# Reshaping a nanobody against YgiN

A helical tryptophan is the landmark of this site on the quinol monooxygenase YgiN from Hyphomicrobiales, a surface that mixes aromatic and charged side chains.

Target sequence: MTDKTVALIAYQYAKPEKRDELKAQLAVLAKETPSEEGCEAYELHCLKDDPSVFFFYERWADQAALDKHFNSETFQKFWAVRMDYLLRDVEITFLGRT

Starting nanobody: QVQLQESGGGLVQPGSSLRLSCAASGFAFDIYSLHWVRQAPGKGPEWVSSIDSLGTTKNYATSVKGRFSISRDNPSKTLYLQMNSLRPEDSAVYYCAAGYNPSSGYKGDDFVYRGQGTQVTVSS

Here is the predicted structure of the unmutated complex.
Amino acid sequence: MTDKTVALIAYQYAKPEKRDELKAQLAVLAKETPSEEGCEAYELHCLKDDPSVFFFYERWADQAALDKHFNSETFQKFWAVRMDYLLRDVEITFLGRT
Amino acid sequence: QVQLQESGGGLVQPGSSLRLSCAASGFAFDIYSLHWVRQAPGKGPEWVSSIDSLGTTKNYATSVKGRFSISRDNPSKTLYLQMNSLRPEDSAVYYCAAGYNPSSGYKGDDFVYRGQGTQVTVSS
């Protein structure tokens, strides 16, 4: 079986005073993204020990599907304003299967 | 279609400077972290430098720190490497690559896209 899937974790480190606003922005993505073609998982989490740290766990059918998501209006709207809410830029870590 | 095209290499003397460019198209350039990797004949690839999507967090291999400077221009979808005080051991094919902002500094084979490279030769 050829596995073309792309999996990743995208960390978002909220400014303390913007945590609730960041959560609201990420909730829009969490609501709308699962219906996109090729989206297999799109799960928003925060760390229990530091709830100002959020991440998405994502899985996409292939790189083309992920790139289409990155070009989507919903994603681009967040991307354009993301640093209003973040201490540092979004950290994306691609995952391999072992 | 995704393309990364390096340019600006050449044959130079030790102590010279070169500026490499990487023109990108076909993907959401401003989301990816970008990297320079080099490979000398008969050697494995060596990571050189990385820059985050904002262009604010920059990292360098110990062998080039203080001599090389990475930058990006997101509107023009172009990555740069300013190489100063070049040494013979900097001779290699230099590749640009697109990936992600590593949370732990992992740099190996995580690149999503890679160019075909530009040759830099430092010889007296």
């Amino acid at each position: 079986m050829t596995d073309k899937t792309v999996a990743l974790i995208a960390y978002q480190y909220a400014k303390p005073e913007k945590r609730d606003e960041l959560k609201a922005q990420l909730a829009v993505l969490a609501k709308e993204t699962p219906s996109e073609e090729g989206c297999e998982a799109y799960e928003l989490h925060c760390l229990k020990d530091d709830p100002s740290v959020f991440f998405f766990y994502e899985r996409w059918a292939d790189q083309a599907a992920l790139d289409k998501h990155f070009n989507s209006e919903t994603f681009q709207k967040f991307w354009a304003v993301r640093m209003d809410y973040l201490l540092r830029d979004v950290e994306i870590t691609f995952l391999g299967r072992t | 279609q995704v393309q990364l095209q390096e340019s600006g290499g050449g044959l130079v003397q030790p102590g010279s400077s070169l500026r490499l460019s990487c023109a990108a198209s076909g993907f959401a350039f401003d989301i990816y972290s970008l990297h320079w990797v080099r490979q000398a004949p008969g050697k494995g690839p060596e990571w050189v430098s990385s820059i985050d999507s904002l262009g604010t967090t920059k990292n360098y291999a110990t062998s080039v720190k203080g001599r090389f400077s990475i930058s990006r221009d997101n509107p023009s979808k172009t990555l740069y490497l300013q190489m100063n005080s070049l040494r013979p051991e900097d001779s290699a094919v230099y590749y640009c690559a697109a990936g992600y902002n590593p949370s732990s500094g992992y740099k190996g084979d995580d690149f999503v896209y890679r160019g075909q490279g530009t040759q830099v030769t430092v010889s007296s």

All structures and outcomes here come from computation, with no assay behind them. Numbering runs sequentially along each chain, and residues are the binder's unless marked as the target's. Each design modifies the baseline, the best sequence so far, and its swaps are kept only if it improves on that baseline.

## Design 1

Problem. S103 has no steady contact, while Y113 hydrogen-bonds to target D67. After S103→L and Y113→H, does the nanobody bind more or less avidly?

Solution. Less avidly, the prediction suggests. No reliable pose emerges, so losing the hydrogen bond is only a possible cause.

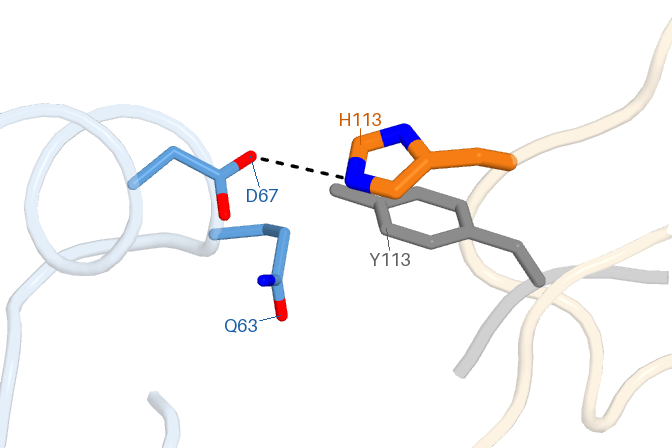
Y113→H near target Q63 and D67, with the old side chain gray, the new one orange and target residues blue. In every panel, a dashed line is a polar contact in that particular model; the text goes by what most predictions agree on, which may be fewer bonds.

## Design 2

Problem. N101 grazes target I92 and T93. Is N101→T predicted to strengthen or weaken binding?

Solution. Neither; predicted binding stays about the same. Threonine only brushes target E91 and I92, suggesting a peripheral position.

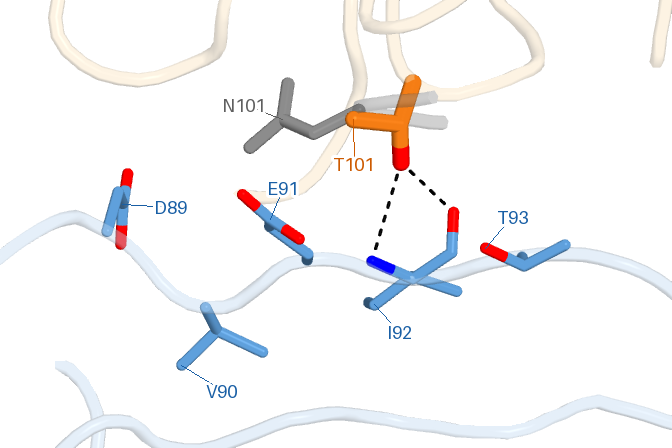
N101→T near target E91, I92 and T93.

## Design 3

Problem. D30 makes a backbone hydrogen bond to target W79, and Y100 rests against target I92 and F94. Does a variant with D30→N and Y100→F outperform the baseline?

Solution. Yes, by far, in predicted binding, and both swaps are kept. N30 retains the backbone bond and adds a hydrogen bond to target Q76. F100 reaches target F70 as well as I92 and F94, while L54 loses its packing against target D89. Either swap could contribute.

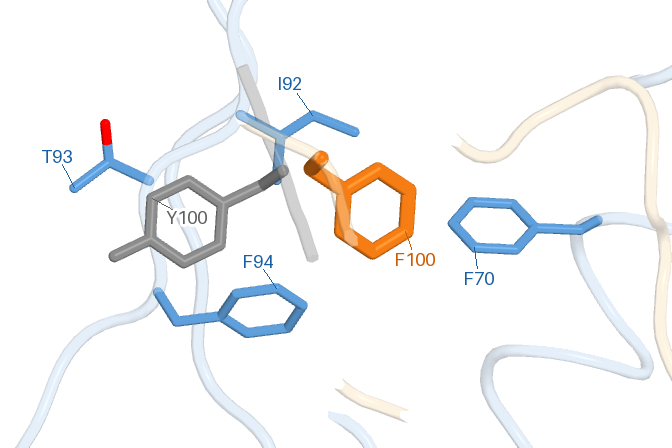
Y100→F near target F70, I92 and F94.

## Design 4

Problem. F100 contacts target F70, I92 and F94. If F100→Y were made, would you expect a stronger or weaker binder?

Solution. Weaker, as modelled. Tyrosine keeps only target F94, although L54 regains target D89. This reversal isolates position 100, where a hydroxyl probably suits the nonpolar patch poorly.

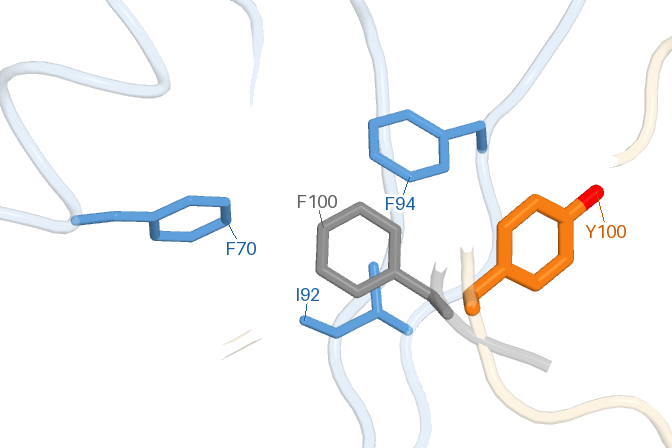
F100→Y near target F70, I92 and F94.

## Design 5

Problem. F27 lightly touches target D67 and N71. Say we introduce F27→Y: gain, loss or no real change in binding?

Solution. A predicted loss. Tyrosine makes the same faint contacts, and D52 now sits near the like charge of target D89. Neither observation clearly explains the result.

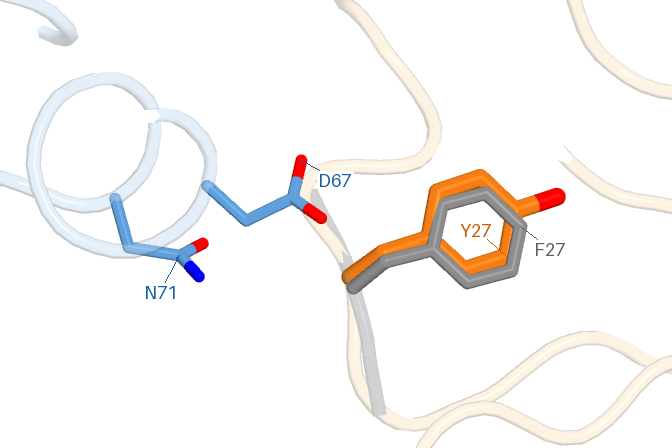
F27→Y near target D67 and N71.

## Design 6

Problem. F27 skims target D67 and N71, while Y32 hydrogen-bonds to target Q63 and D67 and leans on target F70. After F27→L and Y32→I, is binding more or less avid?

Solution. Less avid, by prediction. L27 grazes target N71, and I32 has no steady partner. New contacts from A28 to target N71 and from N30 to target W79 apparently cannot compensate.

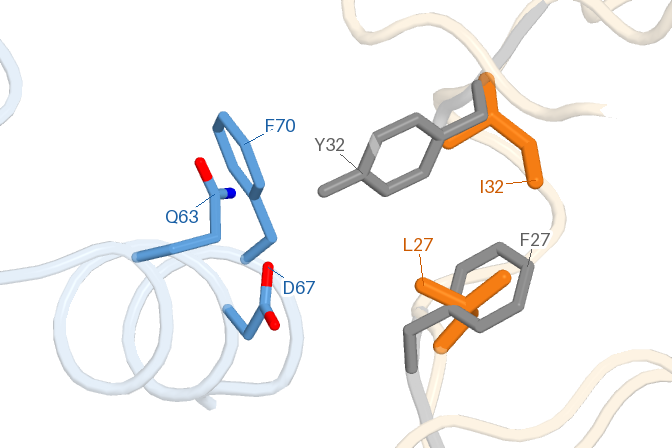
Y32→I and F27→L, with target Q63, D67 and F70.

## Design 7

Problem. N30 hydrogen-bonds to target Q76 and W79, and L54 lies against target R82 and M83. Are N30→R and L54→F predicted to strengthen or weaken binding?

Solution. They are predicted to weaken it greatly. The larger side chains may crowd the site, but without a dependable pose the cause stays open.

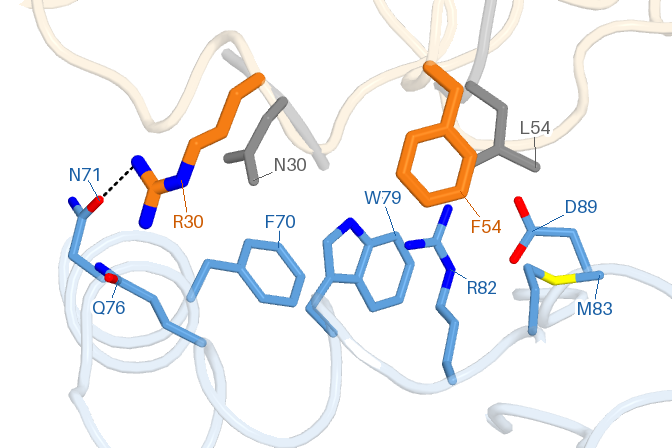
N30→R and L54→F, with target Q76, W79, R82 and M83.

## Design 8

Problem. Y32 engages target Q63, D67 and F70. Does the Y32→N variant outperform the baseline?

Solution. No, it underperforms in computed binding. Asparagine holds no steady contact, probably because it is too short to reach tyrosine's polar partners and has no ring to offer target F70.

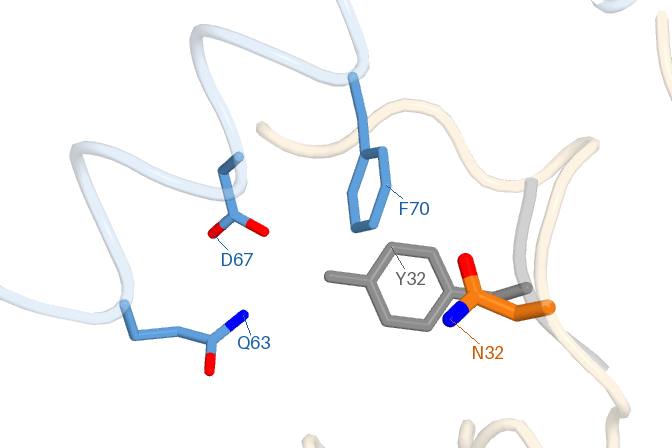
Y32→N near target Q63, D67 and F70.

## Design 9

Problem. I31 nestles among target F70, F75 and W79. If I31→V were made, would the binder be stronger or weaker?

Solution. Stronger, as predicted, and V31 joins the baseline. Valine touches the same rings. Elsewhere, D52 approaches target D89, and Y113 stops packing against target D67 but keeps its hydrogen bond. The smaller side chain may fit more comfortably, though the contacts do not explain the gain.

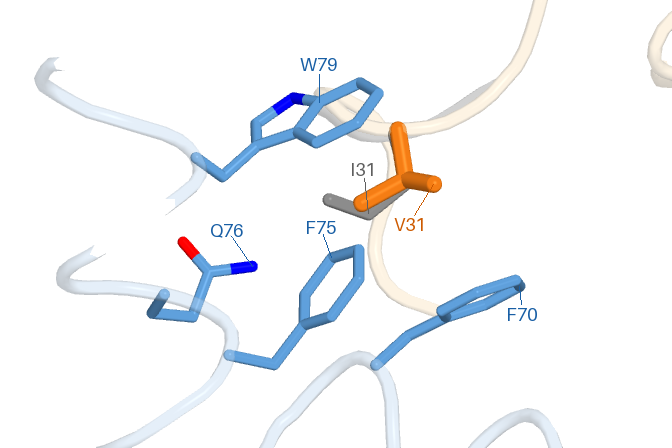
I31→V near target F70, F75 and W79.

## Design 10

Problem. F100 meets target F70, I92 and F94, and Y113 hydrogen-bonds to target D67. Say we introduce F100→L and Y113→Q: gain, loss or no real change?

Solution. A large loss in predicted binding. Leucine keeps the same partners, while Q113 has no steady contact. The missing hydrogen bond is a plausible cause, but leucine may also fill the patch less well.

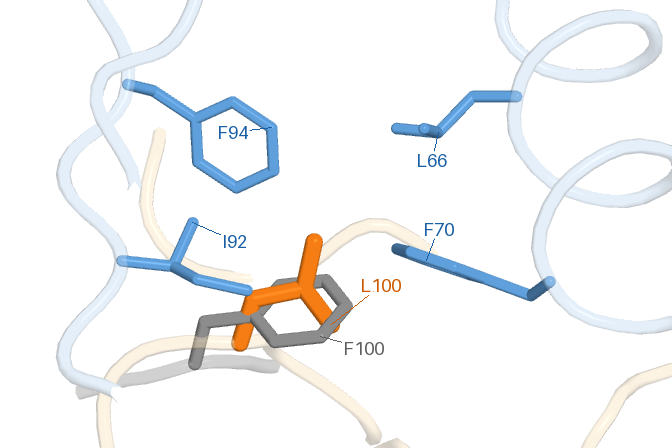
F100→L near target F70, I92 and F94.

## Design 11

Problem. Y32 contacts target Q63, D67 and F70, while V112 rests on target Q63 and F94. After Y32→L and V112→K, does the nanobody bind more or less avidly?

Solution. Far less avidly, the model suggests. Neither new residue holds a steady contact, although N30 now packs against target W79. Losing both sets of interactions probably loosens this side of the interface.

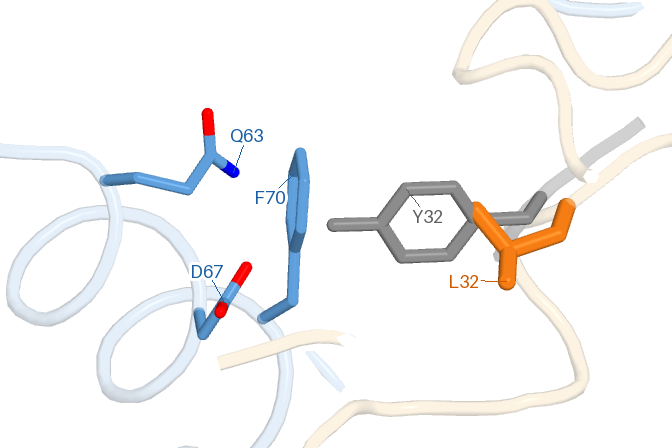
Y32→L near target Q63, D67 and F70.

## Design 12

Problem. S53 hydrogen-bonds to target R82 and D89, and Y113 to target D67. Are S53→T and Y113→A predicted to strengthen or weaken binding?

Solution. They are predicted to weaken it. Threonine preserves serine's bonds and adds packing against target W79, but A113 disengages. L54 also loses target R82, and D52 moves away from target D89. Removing tyrosine is the likelier cause, though it is not isolated.

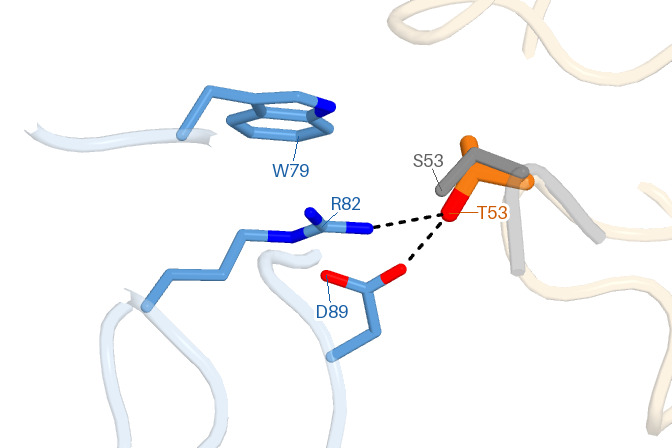
S53→T near target W79, R82 and D89.

## Design 13

Problem. N30 bonds to target Q76 and W79, and V112 touches target Q63 and F94. Does a variant with N30→M and V112→Y outperform the baseline?

Solution. No, its predicted binding falls far short. Methionine keeps the backbone bond and packs against target W79, but loses target Q76. Y112 retains valine's partners. The lost bond, the added bulk or both may be responsible.

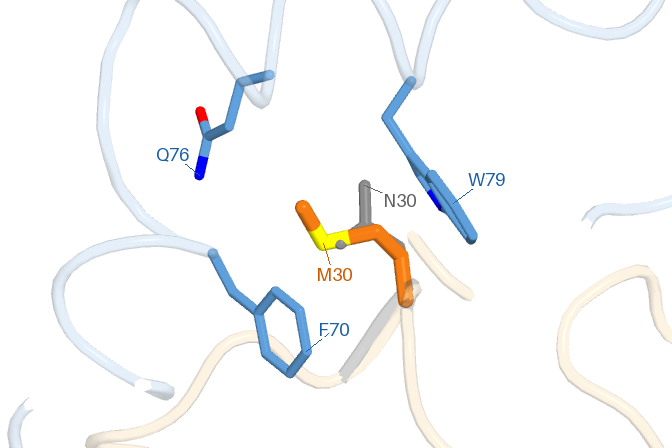
N30→M near target Q76 and W79.

## Design 14

Problem. A28 sits against target F70. If A28→D were made, would you expect a stronger or weaker binder?

Solution. Weaker, as computed. Aspartate keeps that contact and adds packing and hydrogen bonds with target N71, so contacts alone do not explain the decline. Partly burying a charge may cost more than the bonds repay.

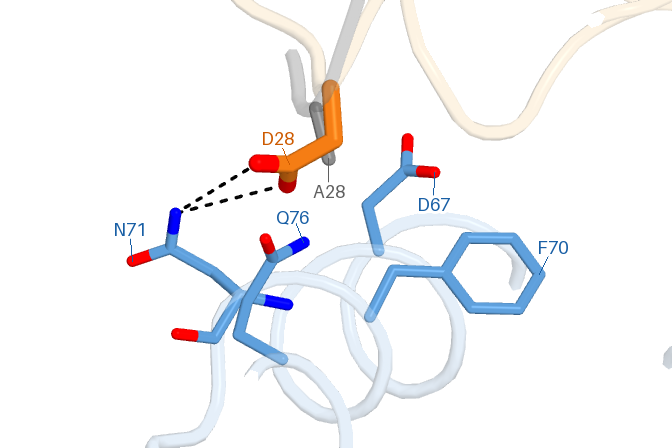
A28→D near target F70 and N71.

## Design 15

Problem. Y32 bonds to target Q63 and D67 and lies against target F70. Say we introduce Y32→R: gain, loss or no real change?

Solution. A loss in modelled binding. Arginine forms a salt bridge with target D67, against which Y113 packs again. This apparently cannot replace tyrosine's contacts with target Q63 and F70.

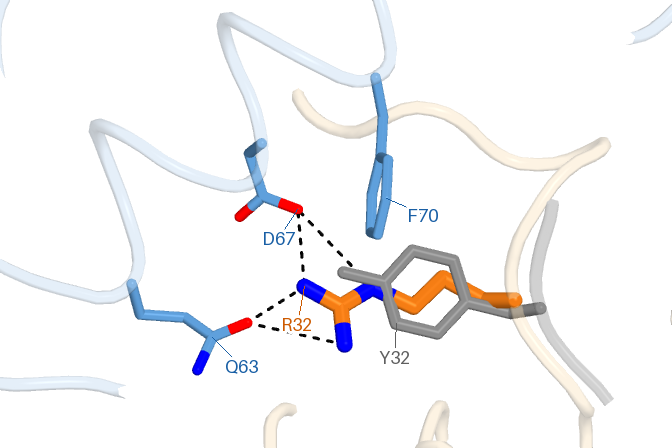
Y32→R near target Q63, D67 and F70.

## Design 16

Problem. S53 hydrogen-bonds to target R82 and D89, while L54 touches both and target M83. After S53→G and L54→F, is binding more or less avid?

Solution. Apparently neither; predicted binding looks unchanged. Glycine gives up serine's bonds, while F54 rests on target M83 and makes a backbone hydrogen bond to target D89. The effects may offset each other.

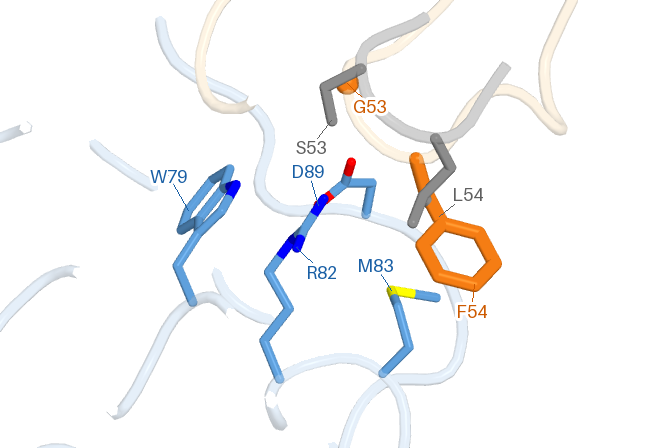
S53→G and L54→F near target R82, M83 and D89.

## Design 17

Problem. S53 bonds to target R82 and D89, and F100 contacts target F70, I92 and F94. Are S53→R and F100→M predicted to strengthen or weaken binding?

Solution. Neither; predicted binding is comparable. Methionine keeps phenylalanine's partners. Arginine packs against target W79, forms a salt bridge with target D89 and bonds to the backbone of target V90, but sits near the positive target R82. L54 loses target R82, and D52 leaves target D89. Gains and costs may balance.

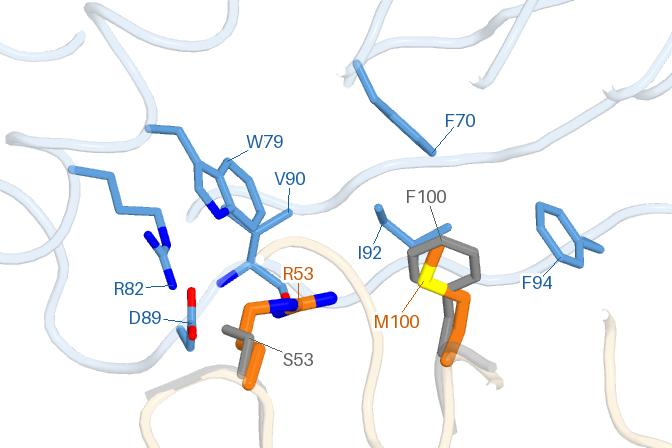
S53→R and F100→M, with target F70, W79, R82, D89 and F94.

## What this target wants

The best design carries D30→N, I31→V and Y100→F. It is predicted to bind far better than the start, with moderate confidence in its modelled interface.

Final sequence: QVQLQESGGGLVQPGSSLRLSCAASGFAFNVYSLHWVRQAPGKGPEWVSSIDSLGTTKNYATSVKGRFSISRDNPSKTLYLQMNSLRPEDSAVYYCAAGFNPSSGYKGDDFVYRGQGTQVTVSS

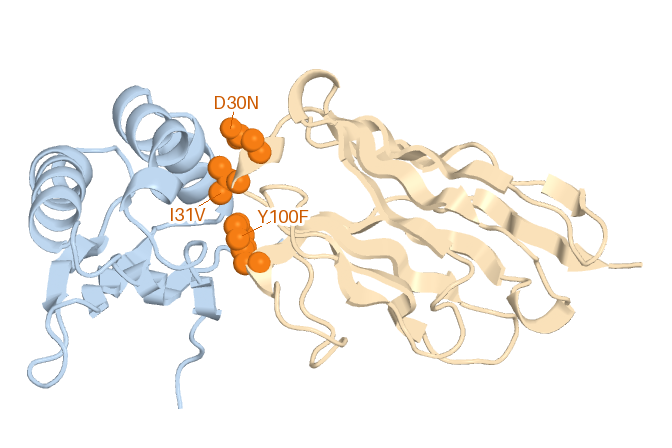
The final complex, with the target pale blue, the binder pale orange and side chains that differ from the start as orange spheres.

The predictions favor nonpolar packing around target F70. Valine is preferred to isoleucine at binder position 31, beside target F75 and W79. Phenylalanine is preferred to tyrosine at position 100, beside target I92 and F94, where methionine may also serve.

Around this core, they favor well-placed hydrogen bonds. Y32 has the clearest support, combining ring packing with bonds to target Q63 and D67. Paired swaps also suggest keeping Y113 for target D67, N30 for target Q76 and the compact V112 for target Q63 and F94. Positions 53, 54 and 101 appear more tolerant.

The predictions discourage an added hydroxyl at position 27 or 100, aspartate at 28 and replacement of Y32, even when the swap brings a new hydrogen bond or salt bridge.